How does a small protein cover exposed aromatic rings while also accommodating the charged side chains and polar backbone around them? That is the problem posed by this site on a DUF2591 domain-containing protein.

The target sequence is: MSTDRELLELAAKAINGIYDSGTGCISLDGGIDYEQWEPLDDAGDAFRLAAALQFSVDFENGSVWGAGDLDMTRLGKVSVEQPCFRRAIVEAAAEIGRSMP

The starting design, a 73-residue minibinder, is: PLRYKVLVLKNSDGDIIIWAKVDEDSLALSDSDFDFYDPDDNEISFDEFFEILEEAFENGDGSLELIIEEVEQ

Modelled complex:
């Protein structure tokens, strides 16, 4: 598996989605409907991912931060340093997905 | 109950650089749920909005802050 496919699978998990790496699509309804989703390559998909997880951006340090939900006691805080903005967003989302039971 | 969010890019003086009006449905995977604006409330494209964010991020512009604010009608 490529590193990018693992990141996308985990990022999709963070927003309760199912990622199909063969088609580059995500399902947000339990695998019933799929739509194109490529946040590493599409600015709109990246932006919507960051918005869905309510990420904060630290421009000075080139990092993306997030709690993963509004009750920070349940998911812990994530922080990712990455010079590419889109990749920083996906990596932070993947860390949230990786931490989910 | 209205869930109306504004995404605001501010400098250290509190001046708004760009902002976006965000519907609650913006948590869906559709960029048609966003309207983007300059500080004079003129509409700008998503491409212009995102390019400003991406450039600020890659340049390490520590004077800027991106905030999500909730607005009640």
């Amino acid at each position: 598996m490529s590193t990018d496919r693992e990141l996308l699978e985990l990022a999709a998990k963070a927003i309760n989605g199912i990622y199909d790496s063969g088609t580059g699509c995500i399902s947000l309804d339990g695998g019933i409907d799929y739509e194109q989703w490529e946040p590493l390559d599409d600015a709109g998909d990246a932006f919507r991912l960051a918005a869905a997880l309510q990420f904060s951006v630290d421009f000075e340090n080139g990092s993306v931060w997030g709690a993963g939900d509004l009750d920070m006691t349940r998911l812990g805080k994530v922080s990712v340093e990455q010079p590419c903005f889109r990749r920083a967003i996906v990596e932070a989302a993947a860390e949230i997905g990786r931490s989910m039971p | 109950p209205l869930r109306y969010k504004v995404l605001v890019l501010k400098n250290s003086d509190g001046d708004i650089i760009i902002w976006a009006k965000v519907d609650e449905d913006s948590l869906a995977l559709s960029d048609s749920d966003f309207d983007f604006y300059d500080p004079d409330d003129n509409e700008i494209s998503f491409d212009e909005f995102f390019e400003i964010l991406e450039e600020a991020f890659e340049n390490g512009d520590g004077s800027l802050e991106l905030i999500i604010e909730e607005v009640e009608q």

All structures and binding outcomes here come from computation, not measurement. Each candidate is made from the best design so far, the parent, and compared with it.

What happens with E54Y+F57N in the binder's helix? Predicted affinity is far lower. In the parent, Glu54 forms a salt bridge with target Arg86, and Phe57 nestles among target residues including Phe59, Pro83 and Phe85. The candidate cannot be placed reliably, so neither mutation can be singled out.

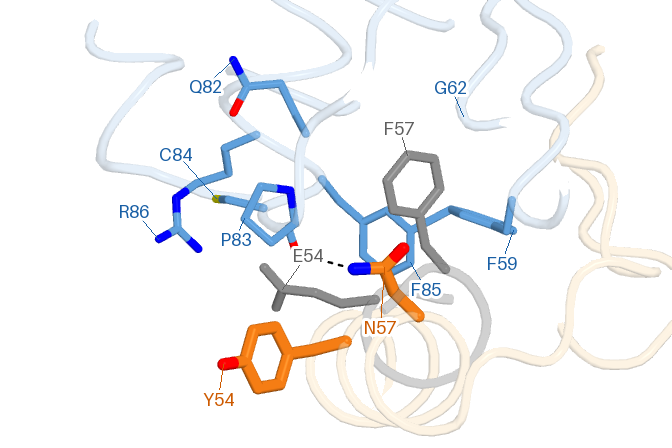
F57N and E54Y near target Phe59, Phe85 and Arg86, with old side chains gray, new ones orange and target residues blue. Each close-up shows one of several predicted models, with close polar atoms joined by dashes; a bond that most other predictions lack is treated as absent in the text.

How does F34K+I68G fare? It is expected to be a much weaker binder. The parent's loop residue Phe34 rests on target Phe47, and its strand residue Ile68 on target Gln54. No dependable pose emerges, but trading a ring for a charge and deleting a side chain plausibly removes useful nonpolar surface.

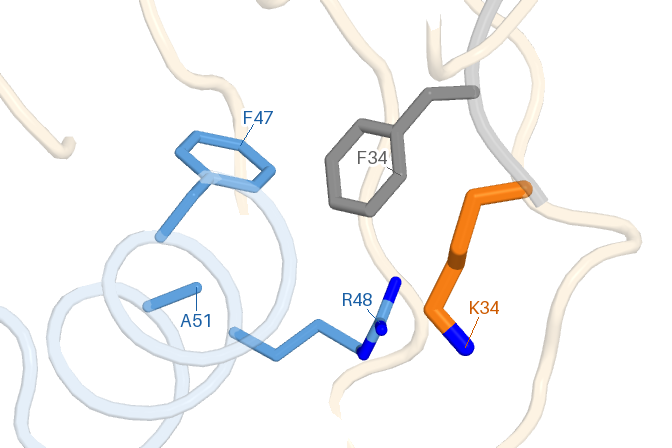
F34K beside target Phe47, Arg48 and Ala51.

What about D23P+D61E? Predicted affinity is higher, and this becomes the parent. Binder position 23, in a strand, has no lasting target contact either way, while loop position 61 still only grazes target Phe59 and Glu60. These contacts do not explain the gain.

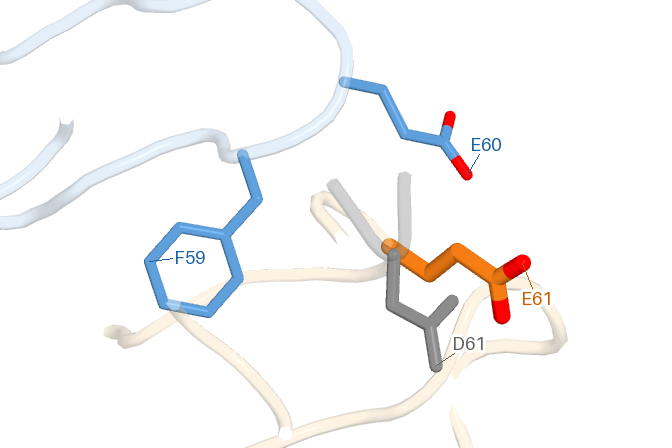
D61E near target Phe59 and Glu60, with the old binder laid onto the new pose.

What does S63T+L66I do in the binder's fourth strand? It lowers predicted affinity. Thr63 settles against target Asp58, while Ile66 keeps the backbone hydrogen bond to target Ser56 and exchanges target Ala67 for Phe55. Both new side chains branch near the backbone, which usually suits strands but may fit less well here.

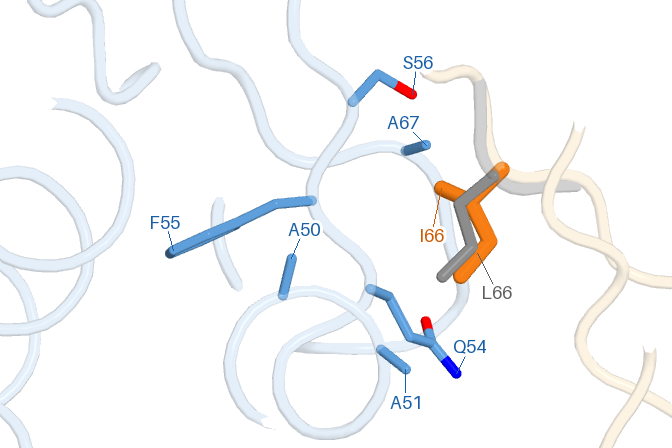
L66I among target Gln54, Phe55, Ser56 and Ala67.

Does L7I+L66M change the picture? This candidate is expected to be a weaker binder. In the binder's first strand, Ile7 keeps target Phe47 but loses Ala51, which binder Met66 now reaches. The flexible methionine may be poor compensation, though the two effects cannot be separated.

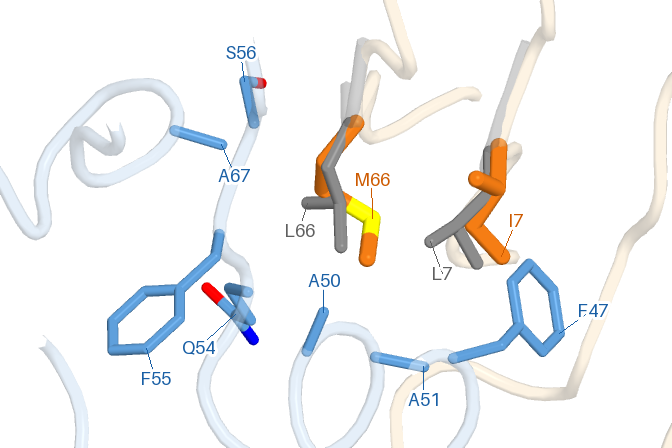
L66M and L7I near target Phe47, Ala51 and Gln54.

Where does F34L+F57W lead? To much lower predicted affinity. The binder's smaller Leu34 no longer reaches target Ala51, and its bulkier Trp57 trades target Ala43 and Arg86 for Phe85. Binder Leu66 also loses its backbone hydrogen bond to target Ser56, suggesting that the reshaped surface disturbs the strand too.

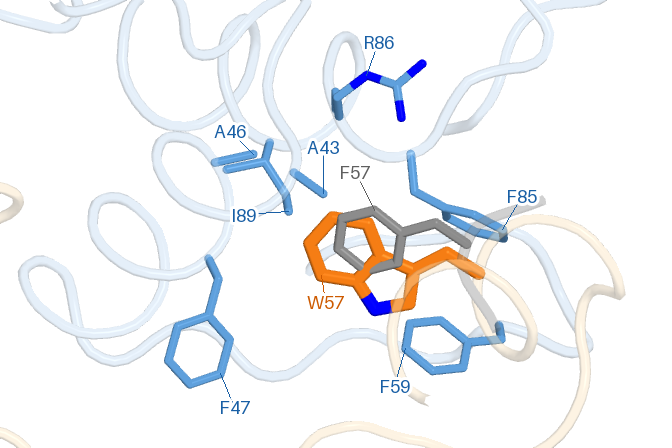
F57W among target Ala43, Phe59, Phe85 and Arg86.

And F50Y+L66F? The result is expected to be a stronger binder, and both mutations are carried forward. In the binder's helix, Tyr50 keeps a ring against target Gly44 and Phe47 while adding a hydrogen bond to target Arg48. Binder Phe66 has the same partners as the leucine did. The new bond is an appealing explanation, but the larger side chain at 66 could also contribute.

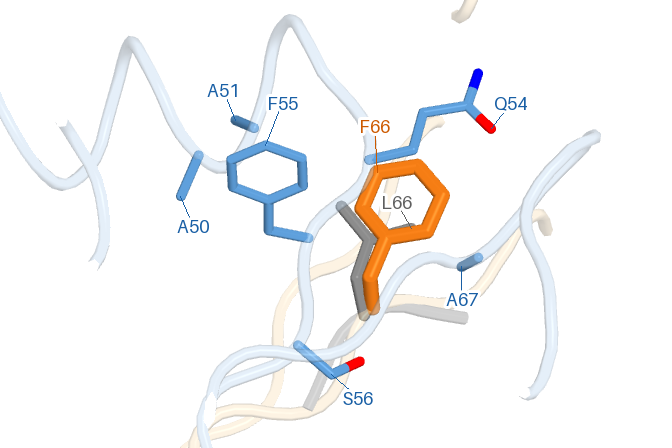
L66F beside target Gln54, Ser56 and Ala67.

What comes of L29V+F66D? Predicted affinity falls sharply. Binder Val29 still meets target Leu28, whereas binder Asp66 keeps its backbone bond but loses target Ala67. Placing a carboxylate where a hydrophobic side chain sat probably carries a cost in shedding water.

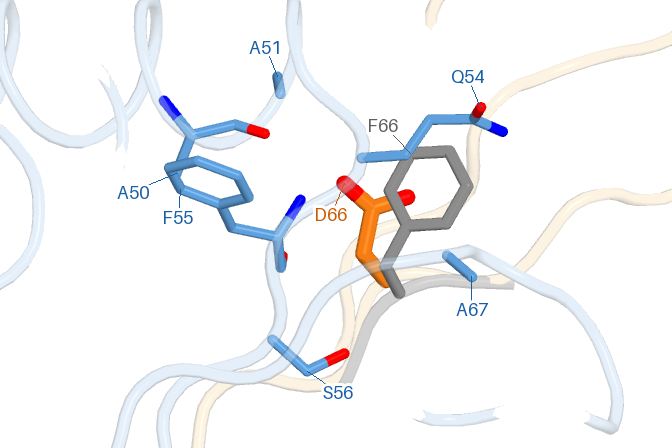
F66D beside target Gln54, Ser56 and Ala67.

How does S30A+L64F compare? It is expected to bind much more weakly. Binder loop position 30 only brushes target Arg48, before and after. In the fourth strand, Phe64 retains backbone pairing with target Val57 but shifts its side-chain contact from target Phe47 to Val57. Nearby, binder Gly62 loses its hydrogen bond to target Glu60.

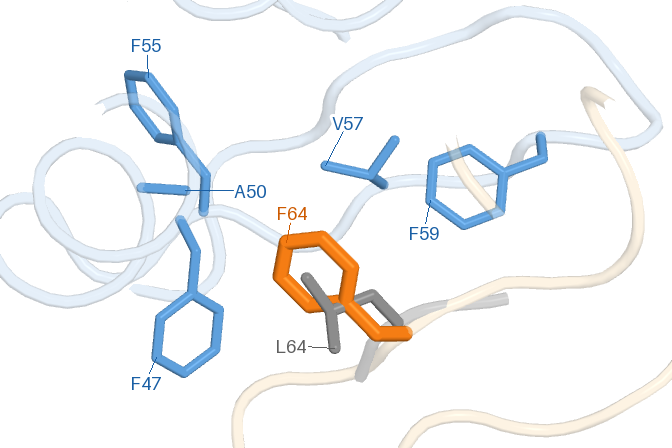
L64F among target Phe47, Val57 and Phe59.

What if the combination is L64F+E65Y? Predicted affinity is again far lower. This time binder Phe64 touches target Phe47, Val57 and Phe59, while Tyr65, like the glutamate, hardly meets target Ser56. No lost contact explains the drop. The shared mutation suggests that leucine fits position 64 better, although L64F is never tested alone.

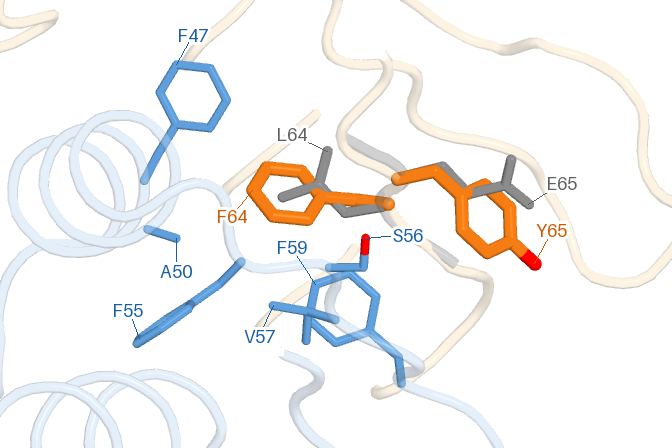
L64F and E65Y near target Phe47, Ser56, Val57 and Phe59.

What is the effect of A20E+E65N? A much weaker binder is predicted. In the binder's second strand, Glu20 gives up alanine's faint contact with target Phe47, while position 65 stays peripheral. Elsewhere, binder Phe57 loses target Arg86 and binder Leu64 loses target Phe59, though other contacts form. A charge replacing a small nonpolar residue may unsettle the surrounding packing.

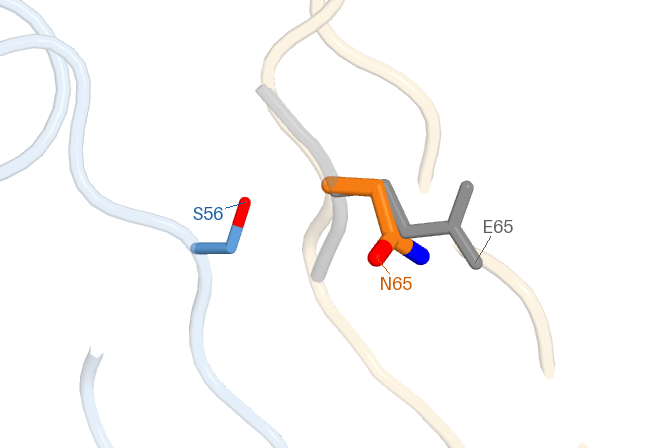
E65N beside target Ser56.

How does L7F+L53M turn out? Its predicted affinity is lower. Both binder positions keep their partners, including target Phe47, yet binder Phe57 parts from target Arg86 and binder Gly62 loses its bond to target Glu60. The new shapes may nudge neighbors out of place.

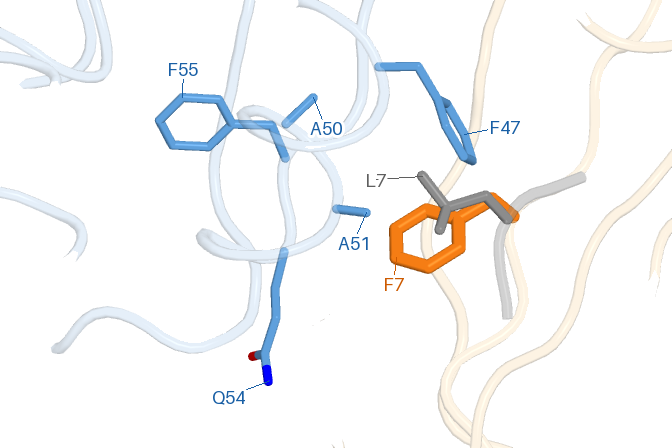
L7F near target Phe47, Ala51 and Gln54.

What does S30E+F57N bring? Predicted affinity rises, making this the new parent. Binder Asn57 stays against target Phe59 and Phe85, gives up Arg86 and Ile89, and hydrogen-bonds to the backbone of Phe85. Binder Leu53 now also reaches target Phe59 and Phe85. Binder Glu30 lies near target Glu35, a seemingly unfavorable pairing, so the helix changes are the likelier, though unproven, benefit. F57N fares very differently alongside E54Y in the starting design, so context evidently matters.

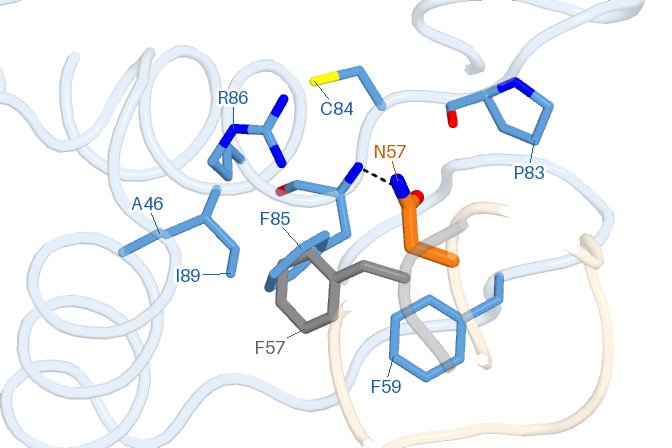
F57N among target Phe59, Phe85, Arg86 and Ile89.

What follows from L9W+F36V? This candidate is expected to be a far weaker binder. In the parent's strands, Leu9 leans on target Phe59 and Phe36 on target Phe47. Neither replacement holds a stable contact, perhaps because tryptophan is too large to fit and valine too short to reach.

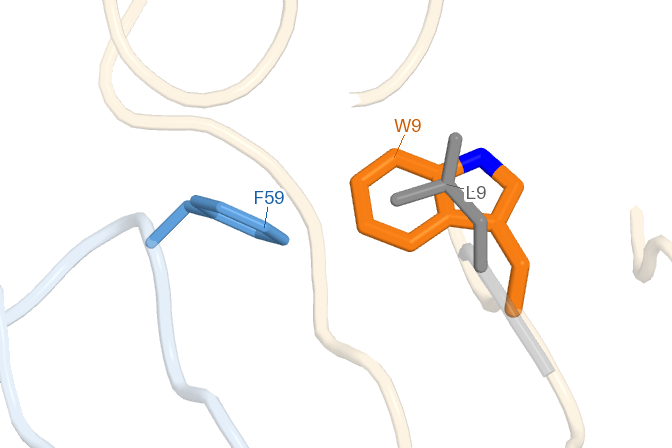
L9W near target Phe59.

How about K5R+L53M? Predicted affinity goes down. Lys5, in the binder's first strand, only skims the target, whereas Arg5 hydrogen-bonds to the backbone of target Ala51. Binder Met53, however, loses target Phe59, and that packing may be worth more than the added bond.

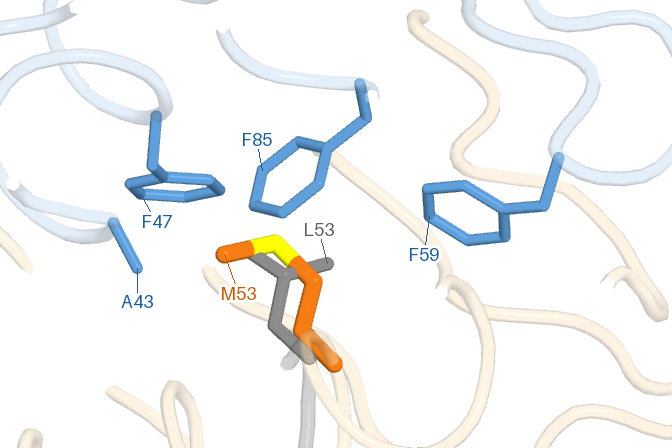
L53M among target Phe47, Phe59 and Phe85.

And K5R+L29G? Binding is predicted to be much weaker. Here binder Arg5 finds no persistent partner, and Gly29 loses the loop's contact with target Leu28. Glycine removes a hydrophobic side chain and may also loosen the loop.

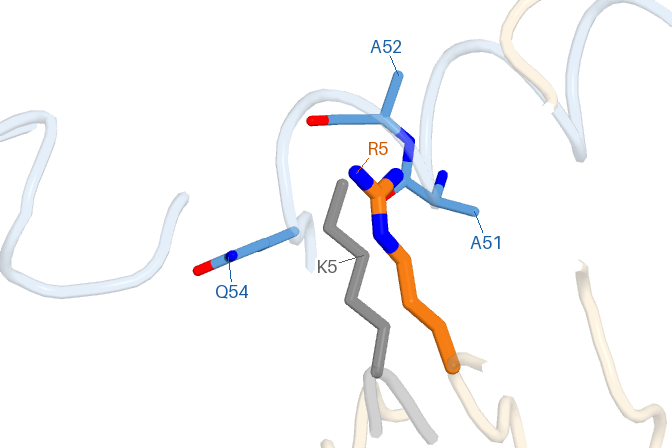
K5R near target Ala51, Ala52 and Gln54.

What happens with L9Y+N57Y? Predicted affinity is far lower. The parent's Leu9 and Asn57 both touch target Phe59, and Asn57 bonds to the backbone of target Phe85. Two bulky tyrosines might crowd this region, but without a trustworthy pose that remains a guess.

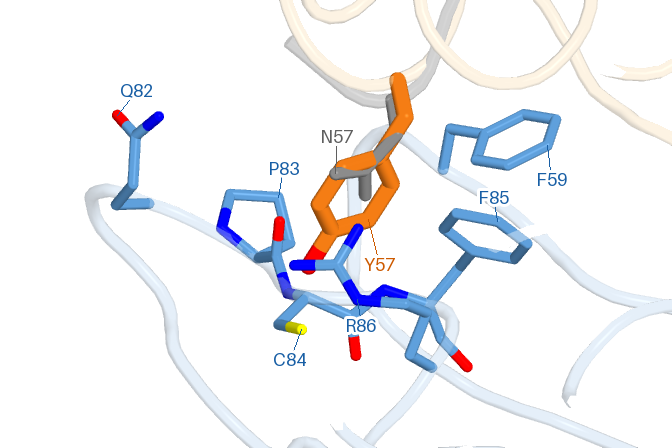
N57Y near target Phe59, Phe85 and Arg86, with the candidate laid onto the parent's pose.

The best design overall carries D23P+S30E+F50Y+F57N+D61E+L66F and is expected to be a much stronger binder than the starting design.

Its sequence is: PLRYKVLVLKNSDGDIIIWAKVPEDSLALEDSDFDFYDPDDNEISFDEFYEILEEANENGEGSLEFIIEEVEQ

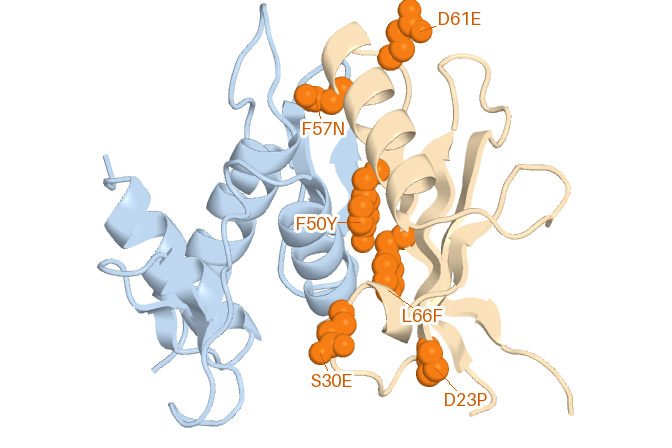
The final complex, with the target pale blue, the binder pale orange and side chains that differ from the start as orange spheres.

The predictions favor a closely fitted hydrophobic cover for the target's rings. Binder Leu7, Phe34, Phe36, Phe49, Tyr50, Leu53 and Leu64 surround target Phe47, while binder Leu9, Leu53, Ala56 and Leu64 meet target Phe59. At the margins, binder Leu29 rests on target Leu28 and binder Phe66 on target Gln54.

They also favor polar groups with specific partners: binder Asp31 and Tyr50 for target Arg48, binder Glu54 for target Arg86, and, in this setting, binder Asn57 for the backbone of target Phe85. The binder's backbone at 62, 64 and 66 bonds to target Phe59, Val57 and Ser56, respectively.

Because mutations come in pairs, the cautions are tentative. The predictions disfavor aromatic rings in place of the binder's leucines at 7, 9 and 64, methionine at 53, charges at 20, 34 and 66, and smaller side chains at 29, 34 and 36.